Fitting an antibody Fv to tRNA-dihydrouridine synthase A

A site that mixes hydrophobic side chains, acidic groups and strand backbone poses a chemical problem: a binder must cover the nonpolar surface while compensating the polar groups for the water they lose. The target here, tRNA-dihydrouridine synthase A from Pasteurellaceae, presents such a site to an antibody Fv. All structures and changes in binding described below are computational predictions, unconfirmed by measurement.

The target sequence, possibly a single domain, is: MHKTMQQKAAEAHNMCKLKGDSMLDNSDRQIAFEALYDSEGQALQAVEFFTEKAKSVETEACVIQHSISQVEDGFLMQMQIEFSCQAEVILFQMAIR

The starting Fv is: VH: QVQLQESGPGLVKPSETLSLTCTVSGFSVILNMWHWVRQAPGKGLEWLGVIGPFGSARYNTPFTSRLTISVDTSKNQFSLKLSSVTAADTAVYYCALNNVLTLGHWGQGTLVTVSS VL: EIVLTQSPDFQSVTPKEKVTITCRASQSVSNKLHWYQQKPDQSPKLLIKHASTLESGIPSRFSGSGSGTDFTLTINSLEAEDAATYYCQQSKSLRLTFGQGTKLEIK

Structure prediction before any mutation:
Amino acid sequence: MHKTMQQKAAEAHNMCKLKGDSMLDNSDRQIAFEALYDSEGQALQAVEFFTEKAKSVETEACVIQHSISQVEDGFLMQMQIEFSCQAEVILFQMAIR
Amino acid sequence: QVQLQESGPGLVKPSETLSLTCTVSGFSVILNMWHWVRQAPGKGLEWLGVIGPFGSARYNTPFTSRLTISVDTSKNQFSLKLSSVTAADTAVYYCALNNVLTLGHWGQGTLVTVSS
Amino acid sequence: EIVLTQSPDFQSVTPKEKVTITCRASQSVSNKLHWYQQKPDQSPKLLIKHASTLESGIPSRFSGSGSGTDFTLTINSLEAEDAATYYCQQSKSLRLTFGQGTKLEIK
Repeated sequence: MHKTMQQKAAEAHNMCKLKGDSMLDNSDRQIAFEALYDSEGQALQAVEFFTEKAKSVETEACVIQHSISQVEDGFLMQMQIEFSCQAEVILFQMAIR
Repeated sequence: QVQLQESGPGLVKPSETLSLTCTVSGFSVILNMWHWVRQAPGKGLEWLGVIGPFGSARYNTPFTSRLTISVDTSKNQFSLKLSSVTAADTAVYYCALNNVLTLGHWGQGTLVTVSS
Repeated sequence: EIVLTQSPDFQSVTPKEKVTITCRASQSVSNKLHWYQQKPDQSPKLLIKHASTLESGIPSRFSGSGSGTDFTLTINSLEAEDAATYYCQQSKSLRLTFGQGTKLEIK
């Protein structure tokens, strides 16, 4: 009964193809994350990296929001990416590994 | 859903290094910051440190000389090493996921006893 | 370092009563103050974030208020399951700190 990671990814992708399917809510299409960097330049390079990876898996234009804040020990980068479907979130996570 | 699970030896001898691993499922470890928090028996919560992607770590001031937090992206894990332990380091150790500098997802905790 | 001091350290309370716990920061943390509940032998559970925002799934009898240096957690009608230790935590600094905890027991 155990599925491989590739089988799980294929199943998520197929669910993305269901027309009018409300089984996938907006939180399933969104991924949010944050990280600490030593410099603003490093934080900006990270935003660029994740943006390129998001665009590499999108089927429709994804919505990308980000911020970089100076904190006591560096720069906190925050990103939120909304894809057109859940399968793209999974593909994004695979692409950045 | 994101799940975190601590693992490691429950007993460590004084002067040795305490080593713990947090295994993360349902979320890529490279995407966020990850915290270690401990709690001595009968005492309050003590933040130890945090690690971000690509090895950027910050430690609570008393631990800067003894504590190392690291990430293993291939296993989707992050780890804690605390050197030169004493009985004062006996505690339940928790790993936790960062969410806008709040800790909404915690592991179940693992007790580490420092004893001869 | 931002020190958080909770009051009281311990309180024995009767069900259905209103309970108030305070947290005082050694310097302003604006709204970057969060509250956790920890029941015996369990991991801490986030209750309230950013002073007053209730975390999803937390009963509405819990509320938070305050800003700057003085913060309050309120339980408006205490239930038996609320017996736990409560912690405040600040995130104004990336070096997070917790208050010393407030233990609530049911009479």

Binder residues are labelled HC (heavy chain) or LC (light chain) and numbered sequentially along each chain. At the start, HC Leu31 lies among target Ile31, Phe33, Phe50, Phe92, Gln93 and Ile96. Other residues from all three HC loops follow the target strand from Glu34 to Tyr37, while HC Arg58 and LC Arg95 form salt bridges with target Asp38 and Asp73, respectively.

Consider glycine in place of HC Leu31 with tyrosines in place of HC Met33 and HC Asn98, a combination predicted to bind far worse than the start. No reliable pose emerges. Glycine removes the leucine's hydrophobic bulk, and the tyrosines may crowd target Glu34, Ala35 and Leu36, but this variant cannot separate those effects.

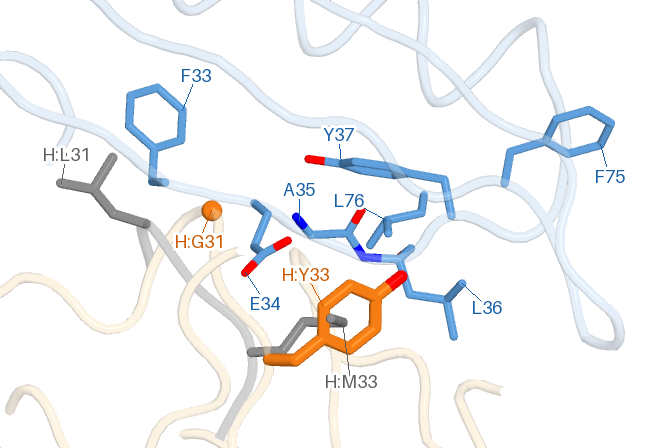
Glycine in place of HC Leu31 and tyrosine in place of HC Met33 are overlaid on the earlier pose near target Phe33 to Tyr37, with old side chains gray, new ones orange and target residues blue. Throughout, dashed lines are the polar contacts of just the one model drawn; some don't hold up in repeat predictions, and the text doesn't count them.

With tyrosine in place of HC Asn32, isoleucine in place of HC Met33 and asparagine in place of HC Val100, the binder is expected to hold the target more loosely than the start does. Originally, the asparagine grazes target Phe33 and Glu34, the methionine covers Ala35 and Leu36, and the valine backbone hydrogen-bonds to Glu34. The new pose is too uncertain to show which change matters.

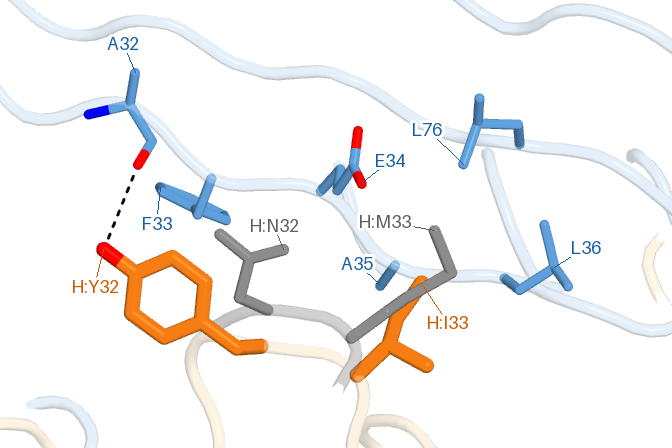
Tyrosine in place of HC Asn32 and isoleucine in place of HC Met33 appear beside target Ala32 to Leu36.

Introducing glutamine in place of HC Val100 leaves predicted affinity about unchanged. Both residues hydrogen-bond to target Glu34 through their backbone, which probably explains the tolerance. The starting design remains the current lead.

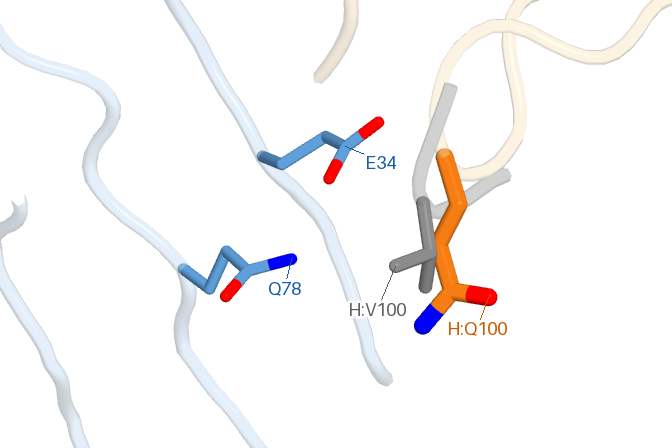
Glutamine in place of HC Val100 is shown with target Glu34 and Gln78.

The variant with threonine in place of HC Phe54 shows better predicted binding and becomes the current lead. Threonine still rests against target Tyr37, now joined by HC Pro53. HC Ser56 gains a hydrogen bond to target Asp38 as HC Arg58 loses its salt bridge there, and LC Arg95 pairs with target Glu72. The smaller side chain may let the loop settle more closely.

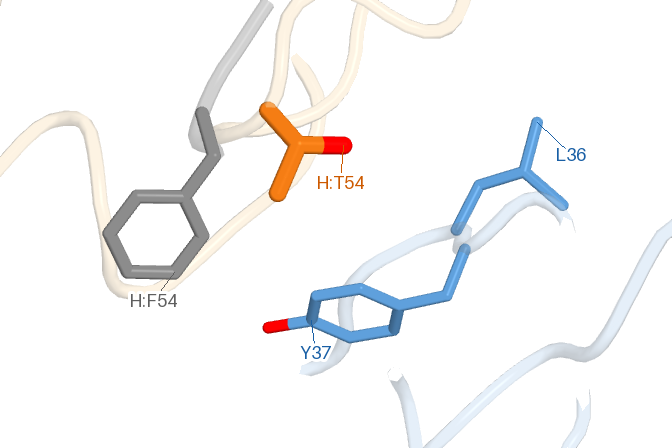
Threonine in place of HC Phe54 is shown with target Leu36 and Tyr37.

The variant with aspartate in place of HC Met33 gains predicted affinity and is carried forward. In the preceding lead, methionine touches target Glu34, Ala35, Leu36 and Leu76. Aspartate keeps the Ala35 contact and a main-chain hydrogen bond with Glu34, and adds a hydrogen bond to the Leu36 backbone. HC Asn32 also engages the target Glu34 backbone. Satisfying the strand's polar groups appears to outweigh the reduced packing and losses elsewhere, including the salt bridge to target Glu72.

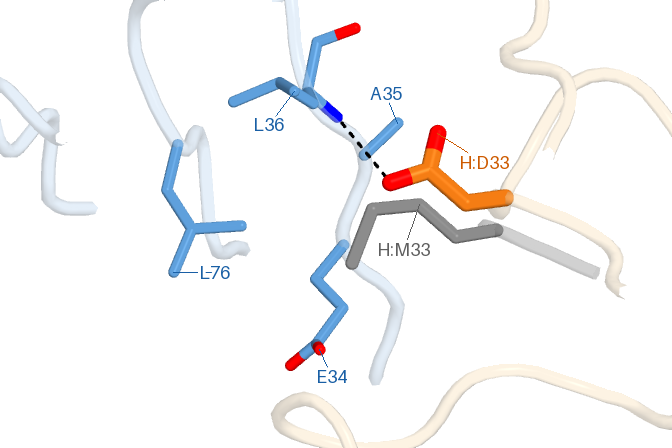
Aspartate in place of HC Met33 is shown with target Glu34, Ala35, Leu36 and Leu76.

Consider arginine in place of HC Ser56, which is predicted to leave binding much as it is. Serine only brushes target Asp38 in the current lead, whereas arginine forms a salt bridge with it and hydrogen-bonds to the target Asp73 backbone. The cost of desolvating and ordering a long side chain may cancel these gains, and serine stays.

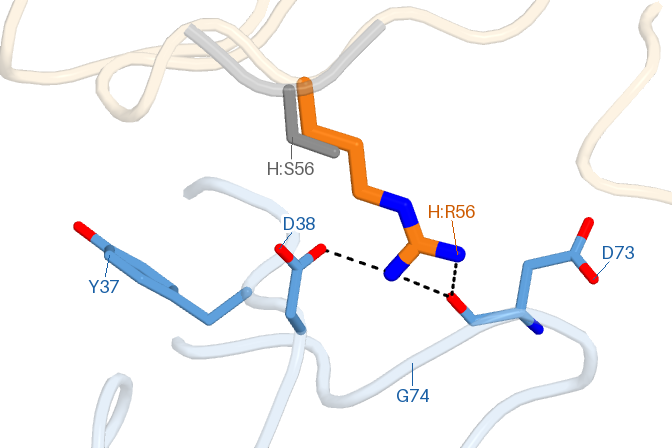
Arginine in place of HC Ser56 is shown with target Tyr37, Asp38 and Asp73.

With aspartate in place of HC Ser56, the binder is expected to hold the target far more loosely than the current lead does. The new carboxylate sits near target Asp38, and both HC Pro53 and HC Thr54 lose contact with target Tyr37. Repulsion between like charges plausibly displaces the loop.

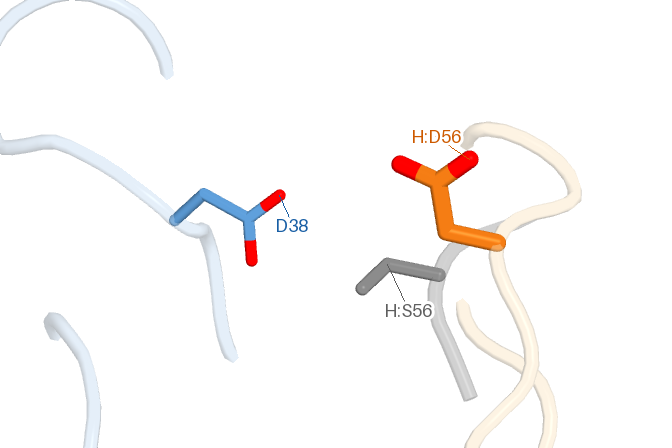
Aspartate in place of HC Ser56 is shown with target Asp38.

Introducing glutamine in place of HC Asn98 increases computed affinity, and this variant becomes the current lead. Longer by a methylene group, glutamine retains the hydrogen bond to target Glu34 and also lies against that residue. HC Leu101 gains contacts with target Glu34 and Leu76, and HC Leu31 regains target Phe92, although HC Pro53 and HC Val100 lose some packing. The extra reach may improve how the loops seat.

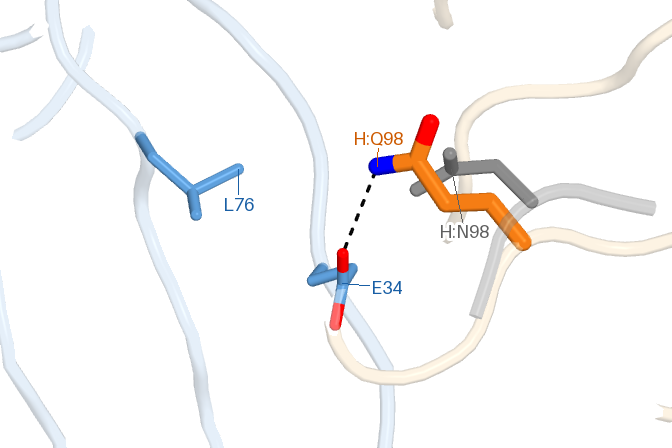
Glutamine in place of HC Asn98 is shown with target Glu34 and Leu76.

The variant with glycine in place of HC Leu31, now as the sole replacement, shows far poorer predicted binding. Leucine nestles among target Phe33, Phe50, Phe92 and Ile96, and without it the binder cannot be placed with confidence. This suggests that the side chain is a hydrophobic anchor.

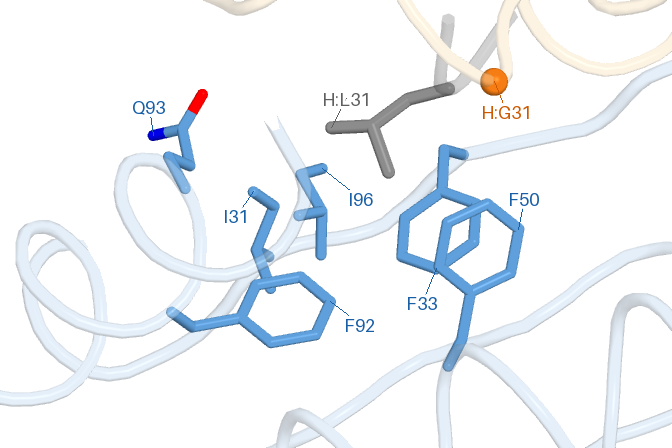
Glycine in place of HC Leu31 is overlaid on the earlier pose among target Phe33, Phe50, Phe92 and Ile96.

The variant with arginine in place of HC Ser56, histidine in place of HC Asn99 and glutamine in place of HC Val100 gains predicted affinity, and all three replacements pass into the current lead. Arginine makes a salt bridge with target Asp38, where serine has no stable contact. Histidine lightly touches target Ala32 as well as Glu34, and glutamine preserves the backbone hydrogen bond to Glu34. The arginine and glutamine are each neutral in earlier leads and histidine is never tested alone, so the gain belongs to the combination.

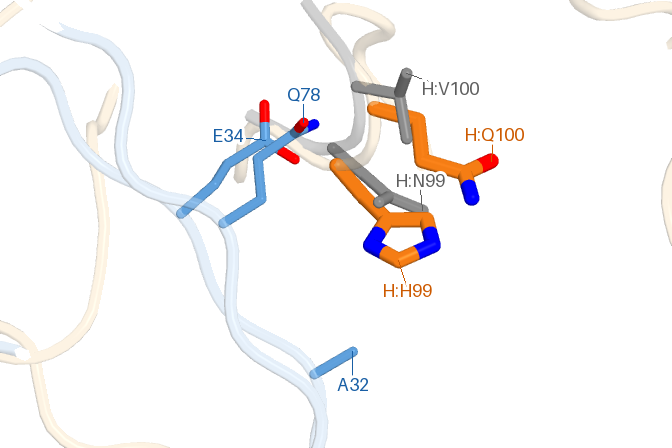
Histidine in place of HC Asn99 and glutamine in place of HC Val100 appear with target Ala32, Glu34 and Gln78.

Consider isoleucine in place of HC Asp33, which is predicted to worsen binding greatly. No dependable structure results, but isoleucine cannot reproduce aspartate's hydrogen bond to the target Leu36 backbone, and its branched side chain may fit poorly against the strand. Aspartate is retained.

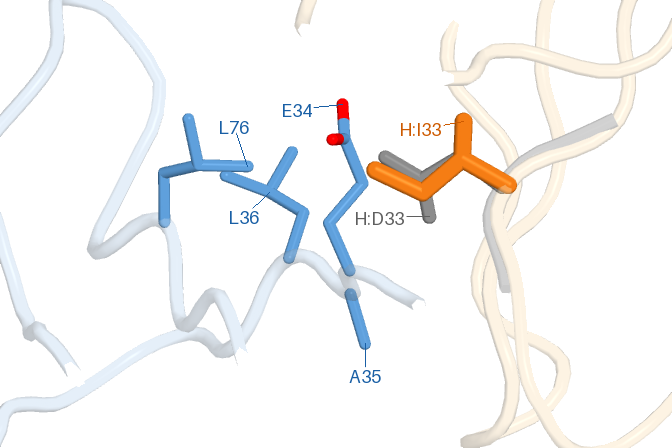
Isoleucine in place of HC Asp33 is shown with target Glu34, Ala35, Leu36 and Leu76.

With lysine in place of HC Leu31, the binder is expected to grip the target far more weakly than the current lead does. Its pose is unresolved. A likely reason is the cost of burying a charge among the target phenylalanines that surround leucine.

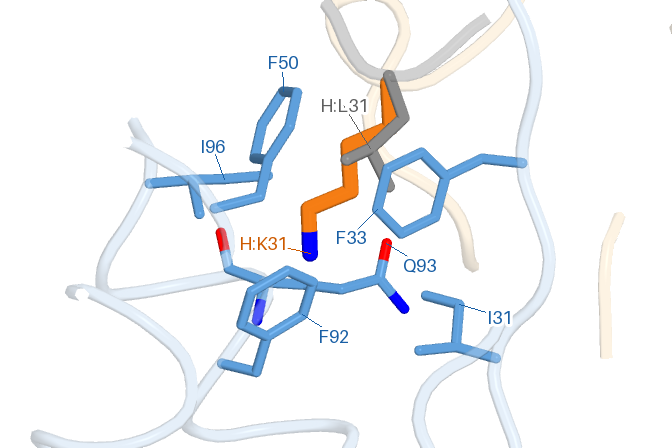
Lysine in place of HC Leu31 is overlaid on the earlier pose among target Phe33, Phe50, Phe92 and Ile96.

Introducing tryptophan in place of HC Leu31 decreases predicted affinity. Tryptophan keeps contact with target Phe33, Phe50 and Ile96, reaches Phe49 and hydrogen-bonds to the Ile96 backbone, but gives up Phe92 and Gln93. HC Ser28 and HC Ile30 also lose their respective contacts with target Gln93 and Ile96. The large ring seems to fit only by disturbing its neighbours, and leucine stays.

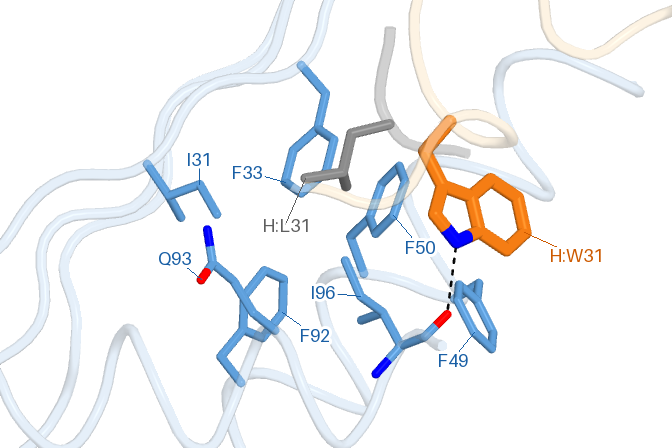
Tryptophan in place of HC Leu31 is shown with target Phe33, Phe49, Phe50, Phe92 and Ile96.

The variant with lysine in place of HC Arg56 shows essentially unchanged predicted binding. Lysine preserves the salt bridge with target Asp38, suggesting that either cation serves. The current lead keeps arginine.

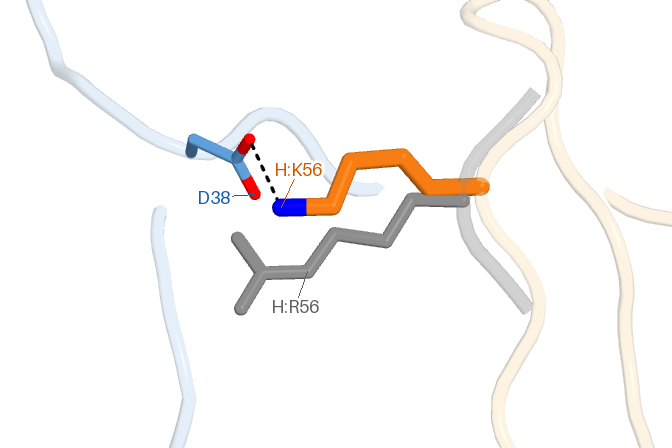
Lysine in place of HC Arg56 is shown with target Asp38.

The variant with tyrosine in place of HC Asn32 loses a great deal of predicted affinity. Tyrosine still contacts target Phe33, but hydrogen-bonds to the backbone of target Ala32 instead of Glu34. HC Asp33 and HC Gln98 lose their hydrogen bonds to target Glu34, while HC Leu31 gains one. The ring apparently shifts the loop along the strand, and new packing by HC Ser28 and HC Ile30 does not compensate.

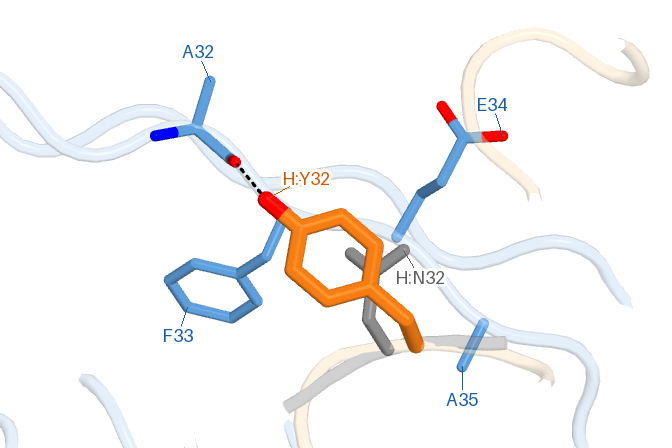
Tyrosine in place of HC Asn32 is shown with target Ala32 to Ala35.

The best design overall carries HC Asp33, Thr54, Arg56, Gln98, His99 and Gln100, with the LC unchanged. It is predicted to bind far better than the start, through a confidently modelled interface.

Its sequence is: VH: QVQLQESGPGLVKPSETLSLTCTVSGFSVILNDWHWVRQAPGKGLEWLGVIGPTGRARYNTPFTSRLTISVDTSKNQFSLKLSSVTAADTAVYYCALQHQLTLGHWGQGTLVTVSS VL: EIVLTQSPDFQSVTPKEKVTITCRASQSVSNKLHWYQQKPDQSPKLLIKHASTLESGIPSRFSGSGSGTDFTLTINSLEAEDAATYYCQQSKSLRLTFGQGTKLEIK

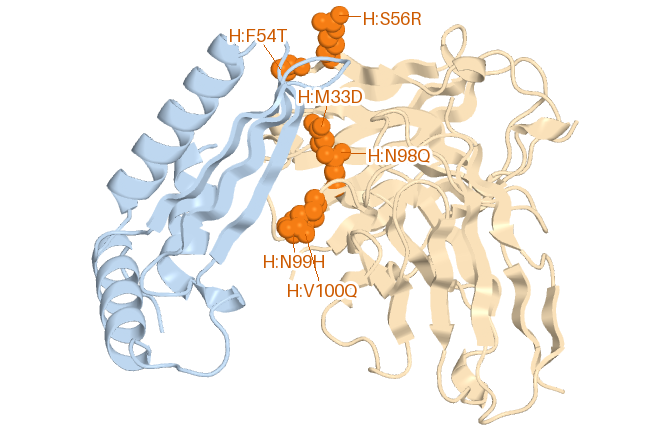
The final complex is shown with the target pale blue, the binder pale orange and side chains that differ from the start as orange spheres.

Against this target, the predictions favor a medium-sized hydrophobic anchor, HC Leu31, in the cluster of target Phe33, Phe50, Phe92 and Ile96. Along the target strand they favor short polar side chains, HC Asn32 and Asp33, that hydrogen-bond to its backbone, together with HC Gln98 against target Glu34 and a compact HC Thr54 beside target Tyr37. HC position 100 acts through its backbone and accepts valine or glutamine. Arginine or lysine at HC position 56 suits target Asp38, though arginine alone brings no clear gain, and HC Arg58 and LC Arg95 pair with target Asp73. The predictions argue against glycine, lysine or tryptophan at the anchor, tyrosine at HC position 32, isoleucine at HC position 33, and a negative charge facing target Asp38.